# Side-chain substitutions at a nanobody interface with an Achromobacter ferric siderophore reductase domain protein

The site posed a mixed chemical problem: a binder had to cover aromatic and aliphatic side chains on neighbouring helices while also accommodating nearby arginines, whose charges are costly to bury without a partner. The target was a ferric siderophore reductase C-terminal domain-containing protein from Achromobacter, and the binder was a 113-residue nanobody. All structures and outcomes were computed rather than measured, and real binding may differ.

Target sequence: MSGGERYPEAGPHYLALRCWGLLIWQPVYLSVIAAHRSAIVPDLSSMTQPVPDDGFIIGYTLDRHEPLRACLRQRMQAAAAQLRNICATFYRELTQVLRVSPRAAESMQADCVLYALLAARHDDSAAANDEARRQATEWMDLLGLQGRSGYLTWQRASLPVIAVDRQVCCHYFRRRDGDYCSTCPKLDLAERIARIDAESAVPA

Starting nanobody: QVQLQESGGGLVQPGGSLRLSCAASGTDLIFMPLGWYRQAPGKERELVASIAFFFMREYAESVEGRFTISRDNVKNTLYLQMNSLKPEDTAMYYCRDIFFMSWGQGTQVTVSS

A model of the two together, with the target as the first chain:
Amino acid sequence: MSGGERYPEAGPHYLALRCWGLLIWQPVYLSVIAAHRSAIVPDLSSMTQPVPDDGFIIGYTLDRHEPLRACLRQRMQAAAAQLRNICATFYRELTQVLRVSPRAAESMQADCVLYALLAARHDDSAAANDEARRQATEWMDLLGLQGRSGYLTWQRASLPVIAVDRQVCCHYFRRRDGDYCSTCPKLDLAERIARIDAESAVPA
Amino acid sequence: QVQLQESGGGLVQPGGSLRLSCAASGTDLIFMPLGWYRQAPGKERELVASIAFFFMREYAESVEGRFTISRDNVKNTLYLQMNSLKPEDTAMYYCRDIFFMSWGQGTQVTVSS
Repeated sequence: MSGGERYPEAGPHYLALRCWGLLIWQPVYLSVIAAHRSAIVPDLSSMTQPVPDDGFIIGYTLDRHEPLRACLRQRMQAAAAQLRNICATFYRELTQVLRVSPRAAESMQADCVLYALLAARHDDSAAANDEARRQATEWMDLLGLQGRSGYLTWQRASLPVIAVDRQVCCHYFRRRDGDYCSTCPKLDLAERIARIDAESAVPA
Repeated sequence: QVQLQESGGGLVQPGGSLRLSCAASGTDLIFMPLGWYRQAPGKERELVASIAFFFMREYAESVEGRFTISRDNVKNTLYLQMNSLKPEDTAMYYCRDIFFMSWGQGTQVTVSS
């Protein structure tokens, strides 16, 4: 488990949440983005995620298969059912060796779905953001994650901005090179907005 | 289909600095896991720095403290600030959308006296 070896100062809670996020992000992104950006949903039952020595899960393998081809509603239903099964399996396996509360795991799963929905947008217009908000409500219902995350919206110089309103801290700030994430729930709203707006500045 | 274009490479002396840029089209980079990789002659591509899920930054041990990954969400551009450059940093540098495994064309960084 290289995450704890790399950043032992961050503690076991950070290690557990990092491992959880690394396990779920690829299945979530594949399912959500395929459902919204294509006519298909891949079958992830054969999916493997290589775990290199540094513990950063990058990439996956998937056996050749015939993906589900269906309308959007059917794709979302099938993708959500698959994600419930995959994430439940990963949670059960992970908690045999590391502690992650069910609430933290669900909130990070919800955050991940919301990030994937934003990645699936065709542009950053207000209309695209409104659609992402509508779709988020339906995904949270399908996954049983209502109330576990949501979006924040505001205006920056009259341009619409959207971000994930995270409910549970990932403890990234405990790393020697870390600070509060710009979306961290430990920051008040004004500070979160200020940090997100500052991320659009080009360093000199 | 994601398209990535790197720039900012060049020739620099040891101890110098460069900033690499990666402009993207076809996707919004702010919410995608992104990384900088490099490939020196005769070696495999290696991860240098990433900004991934939950916006966590990760660095190879060889560059930690010297390199900084960042992102401009408005310009849809990924950056790599490289300070205290060493001859061992000489390589072709690529940005990558880690999830879809899309690569840019690469930009050459050469560190020599």

Numbering is sequential along each chain and follows no antibody scheme. All substitutions were in the binder, and each mutant was made from the running best, initially the starting design.

## CDR contacts with the helical face

In the A52→V/F100→T mutant, the bond with the target was predicted to be about as strong as in the running best. The larger valine in CDR2 reached target W25 and F56, while threonine in CDR3 gave up a marginal contact with target I33. Binder E64 also lost its salt bridge to target R176. The gains and losses may have cancelled, and neither substitution was kept.

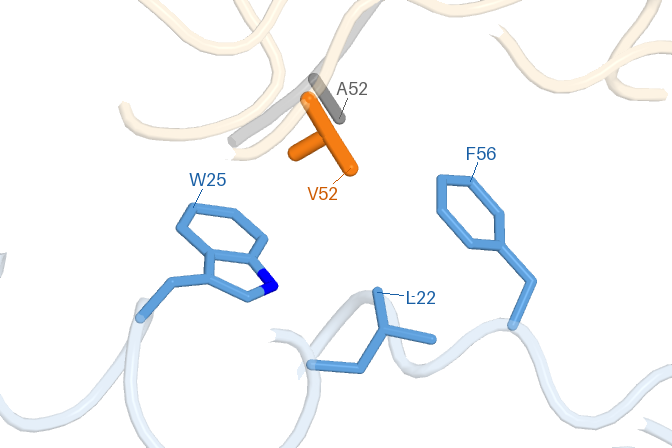
A52→V is shown with target L22, W25 and F56, with the old side chain gray, the new one orange and target residues blue, as in all close-ups. Here and below, any dashes link polar atoms that lie close in one sampled model; the discussion ignores those that don't recur across predictions.

After F54→D/F99→W, the binder was predicted to hold the target far more loosely than the running best did. In CDR2, F54 had rested against target M108, D111, Y115 and R166, and in CDR3, F99 had covered target W25, Q26, Y29, L30 and I33. The mutant could not be placed reliably and was discarded. A buried charge and an oversized ring were both possible causes.

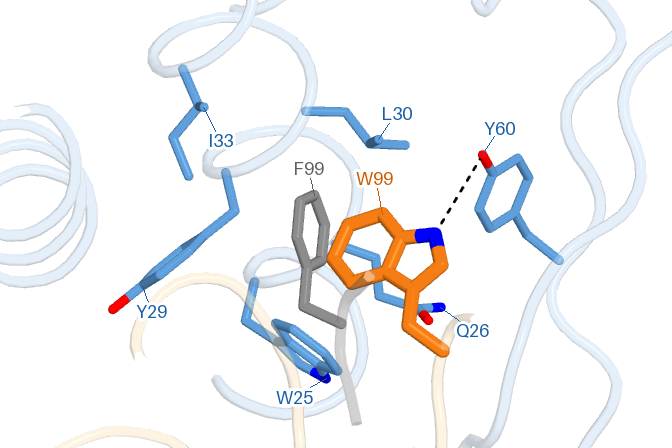
F99→W is shown with target W25, Q26, Y29, L30 and I33.

Upon F31→M/F99→P, the modelled complex formed less readily. F31 in CDR1 had lain against target Y115, L118 and A119, with its backbone hydrogen-bonded to target Y29. The pair removed aromatic surface from CDR1 and CDR3, and proline may also have distorted its loop, but no dependable structure was available to show this. It was not retained.

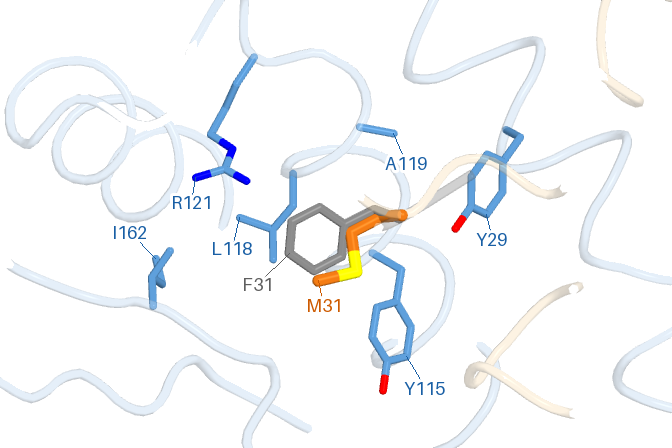
F31→M is shown with target Y29, Y115, L118 and A119.

In the F54→D/R96→H mutant, the predicted bond was about as strong as in the running best, which stayed unchanged. Aspartate replaced the nonpolar contacts of F54 with a hydrogen bond to target Y115, and binder F53 left target G21 to reach target Y29 and Y115. Position 96 in CDR3 made no lasting contact in either form. Aspartate was thus tolerable here, which cast suspicion on F99→W in the earlier pair.

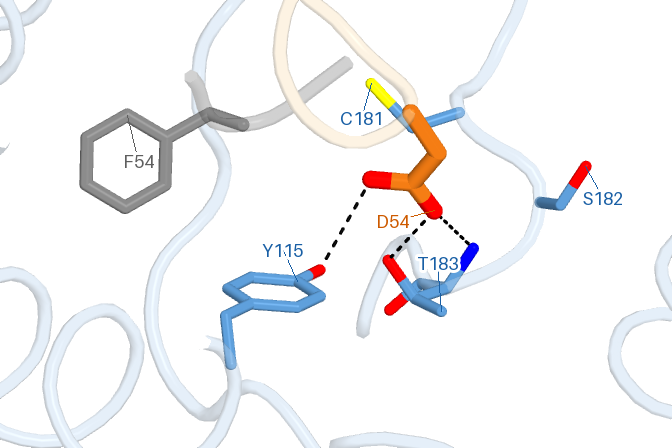
F54→D is shown with target Y115, C181, S182 and T183, with the old binder overlaid on the new pose.

## CDR2 and its neighbours between the helices and the arginine patch

After F31→K/E58→W/M101→Y, the binder was expected to grip the target far more loosely. E58 in CDR2 had formed salt bridges with target R18 and R175, and M101 in CDR3 had touched target Y60. Tryptophan could not pair with those charges as glutamate had, and lysine brought a charge to the largely nonpolar site of F31. Either could have contributed, but the binding geometry was uncertain. The mutant was dropped.

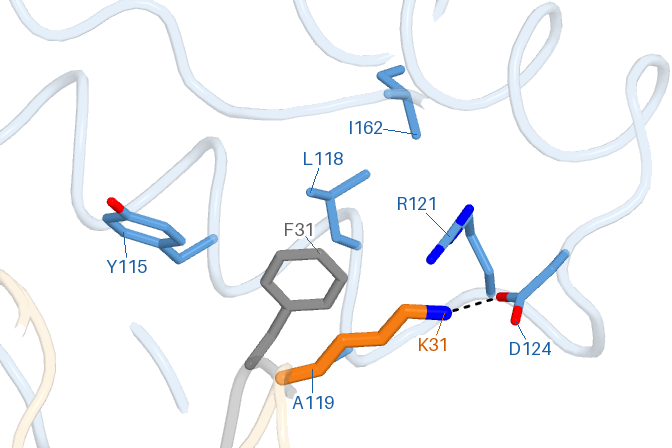
F31→K is shown with target Y115, L118, A119, R121 and D124.

Upon F55→W/M56→Y/M101→Y, the complex was predicted to form far less readily. In CDR2, F55 had contacted target Y115, and M56 had contacted target C170 and Y172. Every replacement was a bulkier aromatic, so crowding was plausible, although no trustworthy arrangement emerged. The starting design remained the running best.

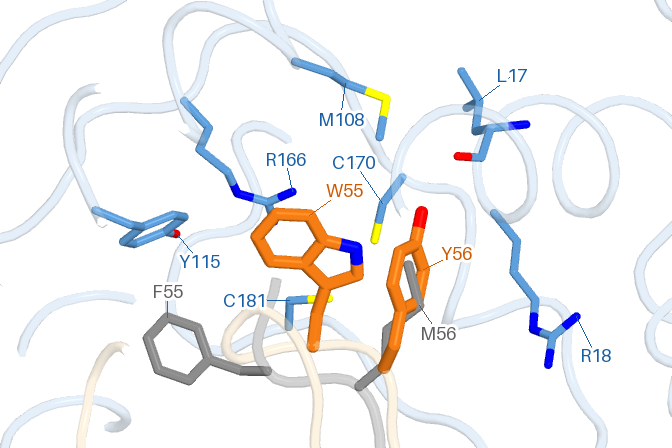
F55→W and M56→Y are shown with target R18, M108, Y115, R166 and C170.

In the F53→W/E58→D mutant, the computed bond was stronger than in the running best, and both substitutions were carried forward. F53 had faced target G21, L22 and W25, whereas tryptophan settled against target D111, C112 and Y115. Its CDR2 neighbours rearranged: F54 took over the surface that F53 had left, and F55 moved to target L22 and F56. The shorter D58 still paired with target R18 and R175. This redistribution of rings probably improved the fit, though neither substitution was tested alone.

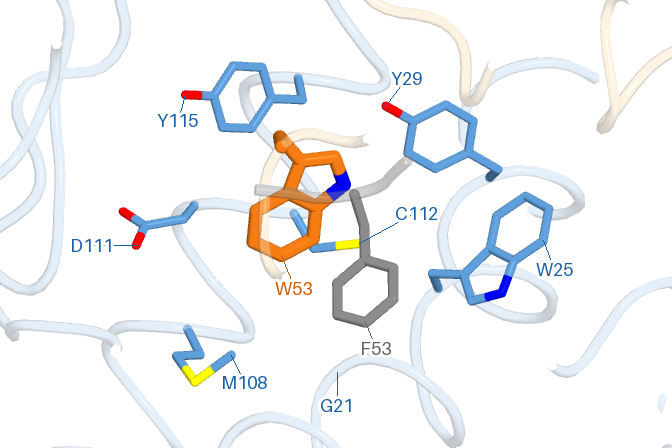
F53→W is shown with target G21, W25, D111, C112 and Y115.

After I98→F/F99→W, the binder's predicted hold was looser than that of the running best. Both CDR3 positions lost contact with target W25, although F98 stayed against target F56 and I58, and W99 against target Y29, L30 and I33. Binder M56 also came away from target Y172 and C181. The larger side chains apparently fitted less well around the target tryptophan, and they were not kept.

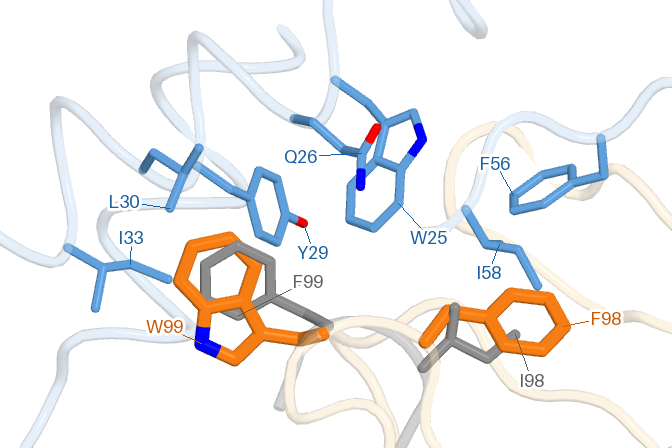
I98→F and F99→W are shown with target W25, Y29, L30, I33, F56 and I58.

Upon P33→F/F54→M/M101→T, the modelled complex formed far less readily. P33 in CDR1 had sat against target W25, which binder F54 also touched, while M101 had only grazed target G59. Disturbing the residues around that tryptophan may have been costly, but the mutant had no well-defined placement from which to judge. It was set aside.

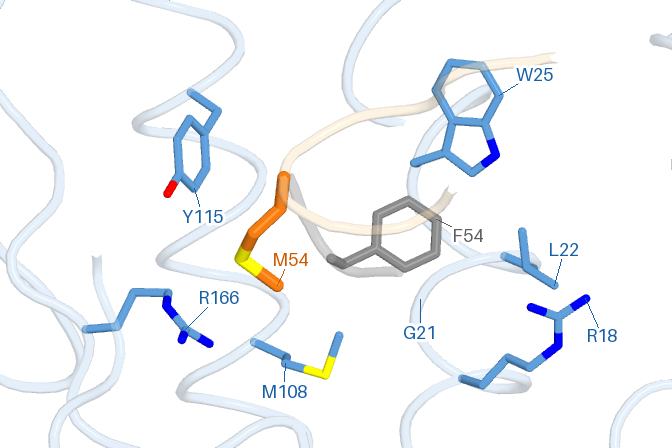
F54→M is shown with target G21, L22, W25, M108 and Y115.

In the F55→L/M56→N mutant, the bond was predicted to be stronger, making this the new running best. Leucine kept the contacts with target L22 and F56 and added target R18, while asparagine stayed against target Y172 but left C181. Binder F54 and framework residue L47 also gained contact with target F56. Smaller side chains here may have let CDR2 seat more closely, consistent with the earlier result for bulkier ones.

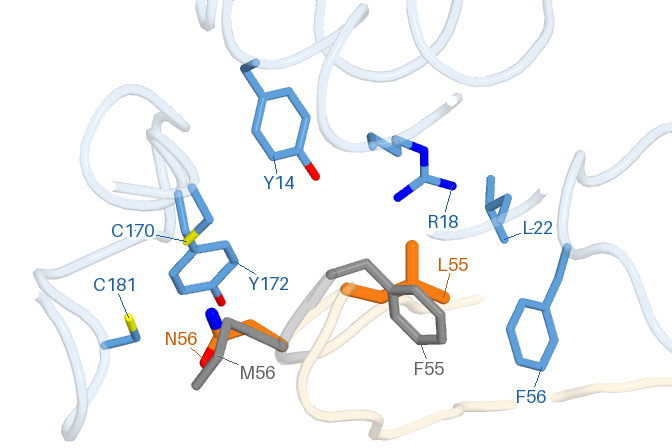
F55→L and M56→N are shown with target R18, L22, F56, Y172 and C181.

## CDR1 and the surface around target Y29 and Y115

After F31→Y/L34→F/M101→F, the binder was predicted to hold on more tightly than the running best did, and all three substitutions were adopted. Y31 reproduced the contacts of phenylalanine, F34 in CDR1 had no persistent target contact, and F101 turned a glancing approach to target Y60 into firm packing. That aromatic contact was the most visible gain, but its share could not be separated. The improvement came despite loss of the salt bridge between binder D28 and target R121.

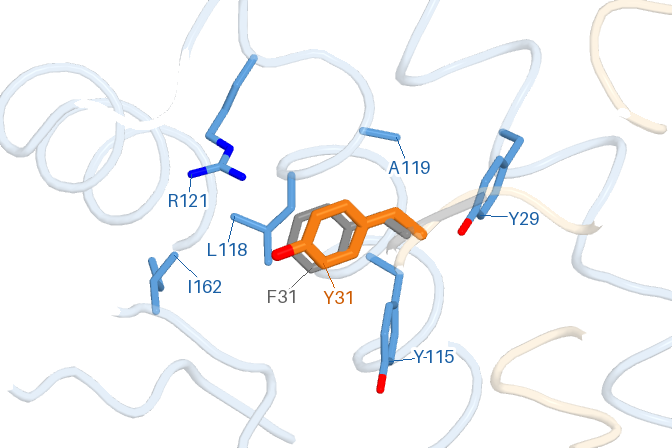
F31→Y is shown with target Y29, Y115, L118, A119 and R121.

Upon Y31→G/R57→N, the complex was expected to form about as readily, and the running best was unchanged. Glycine gave up the ring's contacts with target Y115, L118 and A119. However, the hydrogen bonds from position 31 to target Y29 and from CDR2 position 57 to target R175 persisted, as backbone interactions can. Binder D28 regained target R121 and binder M32 reached target A119, perhaps compensating for the missing ring.

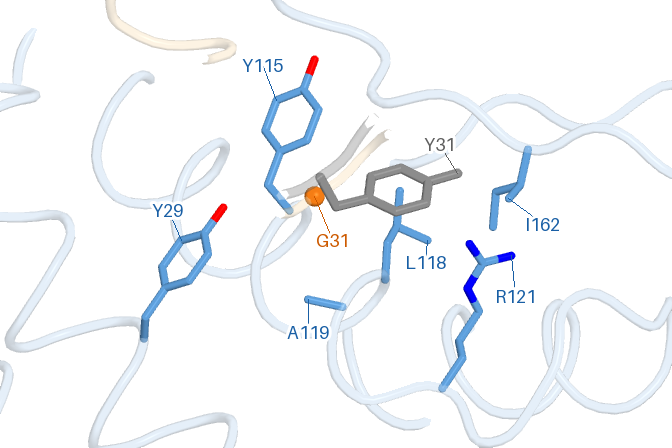
Y31→G is shown with target Y29, Y115, L118, A119 and R121.

In the P33→F/F54→Y mutant, the predicted bond was far weaker than in the running best. F33 still touched target W25, but Y54 left target L22 and W25 for M108 and R166, and binder W53 lost target R166. The added hydroxyl or the larger residue at position 33 may have pushed ring 54 into space used by W53. The pair was rejected.

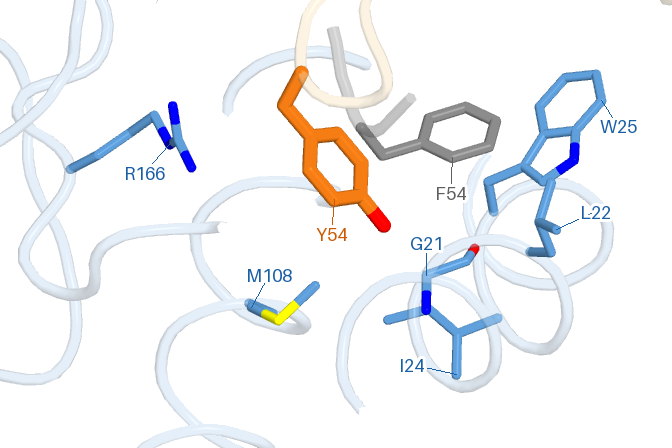
F54→Y is shown with target G21, L22, W25, M108 and R166.

After Y31→W/F99→V, the modelled binder held the target far more loosely, and the mutant was not kept. W31 preserved the tyrosine's contacts and added target A163. V99 no longer reached target I33 but gained a backbone hydrogen bond to target Y60. In CDR2, W53 lost target R166 and F54 lost target L22. These mixed changes did not readily explain so large a decline.

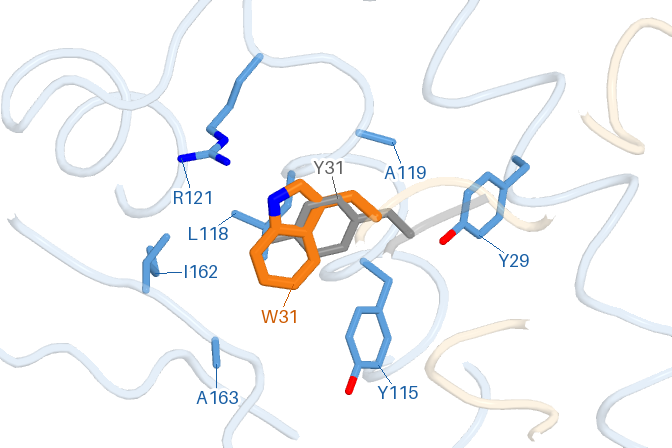
Y31→W is shown with target Y29, Y115, L118, A119 and A163.

## The CDR2 tip and its polar surroundings

Upon F54→L/L55→E/R96→F, the complex was predicted to form less readily. L54 moved from target G21, L22 and W25 to M108, Y115 and R166, while binder W53 lost its hydrogen bond to target Y29 and its contact with R166. E55 left target R18 and L22 and hydrogen-bonded to target S182, but lay near the like charge of target E199. Position 96 remained marginal. Ring displacement and charge repulsion were both plausible costs, and the mutant was dropped.

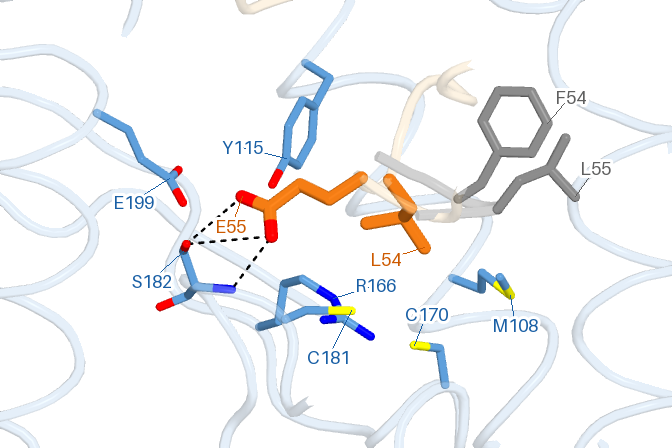
F54→L and L55→E are shown with target M108, Y115, R166, S182 and E199.

In the L55→G/N56→E mutant, the computed bond was weaker than in the running best. E56 gained salt bridges to target R18 and R175 and a hydrogen bond to target Y14. Glycine, however, abandoned target R18 and L22, binder F54 also lost target L22, and binder W53 lost its links to target Y29 and R166. The new polar contacts apparently did not repay these losses, and the pair was not adopted.

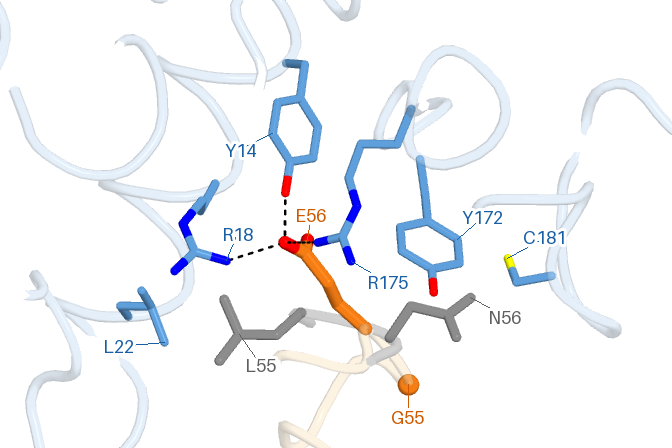
L55→G and N56→E are shown with target Y14, R18, L22, Y172 and R175.

After Y31→K/W53→Y, the binder was expected to hold on far more loosely. K31 paired with target D124 but approached the positive target R121 and lost the backbone hydrogen bond to target Y29. W53 had spanned target M108, D111, C112, Y115 and R166, of which tyrosine kept only Y115. Binder F54 also slipped from target G21 and L22, suggesting that the CDR2 arrangement had come apart. The running best was retained.

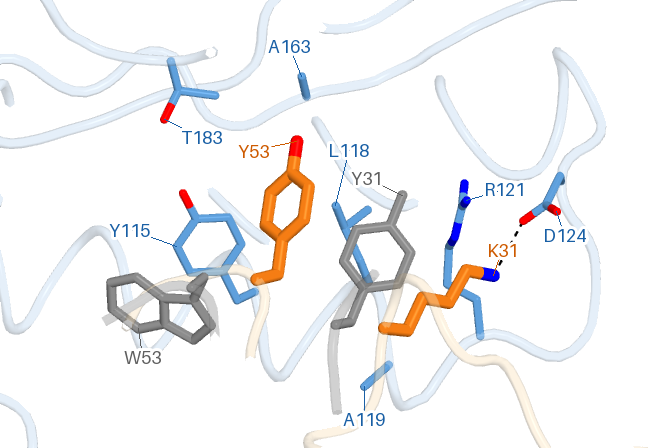
Y31→K and W53→Y are shown with target Y115, L118, A119, R121 and D124.

Upon F54→R/L55→F/D58→G, the predicted complex formed far less readily. The binder shifted on the target: R54 paired with target E199, away from the nonpolar patch, and F55 merely brushed the same glutamate. Glycine lost the salt bridges to target R18 and R175 and the hydrogen bond to target Y7. Removing nonpolar and charged anchors together probably allowed the shift, and the mutant was discarded.

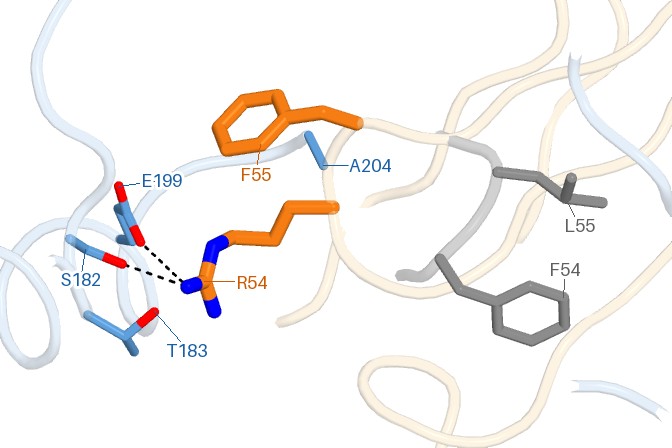
F54→R and L55→F are shown with target S182, T183, E199 and A204, with the old binder overlaid on the new pose.

## The whole interface

The best design overall carried F31→Y/L34→F/F53→W/F55→L/M56→N/E58→D/M101→F. It was predicted to bind far better than the starting nanobody, and its interface was modelled with confidence.

Final nanobody: QVQLQESGGGLVQPGGSLRLSCAASGTDLIYMPFGWYRQAPGKERELVASIAWFLNRDYAESVEGRFTISRDNVKNTLYLQMNSLKPEDTAMYYCRDIFFFSWGQGTQVTVSS

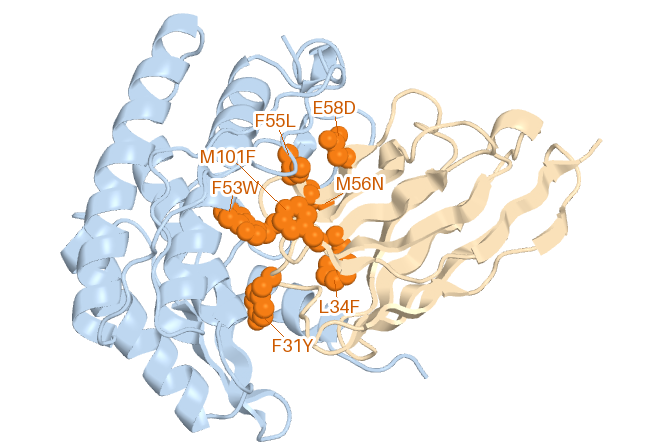
The final complex is shown with the target pale blue, the binder pale orange and the side chains that differ from the start as orange spheres.

The predictions favored a closely fitted aromatic pair in CDR2. Tryptophan at binder position 53 covered the surface around target C112 and Y115 and hydrogen-bonded to target Y29, while phenylalanine at 54 covered target G21, L22 and W25. Beside them, the preferred residues were a mid-sized nonpolar leucine at 55, a compact asparagine at 56, and an acid at 58 to meet target R18 and R175. In CDR3, the favored combination was I98 and F99 around target W25, with phenylalanine at 101 against target Y60. Binder positions 31 and 57 supplied backbone hydrogen bonds, and the ring at 31 was dispensable in one setting.

What to avoid was less certain, because substitutions always came in groups. The predictions disfavored every mutant that replaced binder F99 or P33, removed the acid at 58, placed lysine at 31, or replaced F54 once W53 was present. Extra bulk or a new salt bridge did not improve predicted binding when the binder's existing fit against target L22 and W25 was disturbed.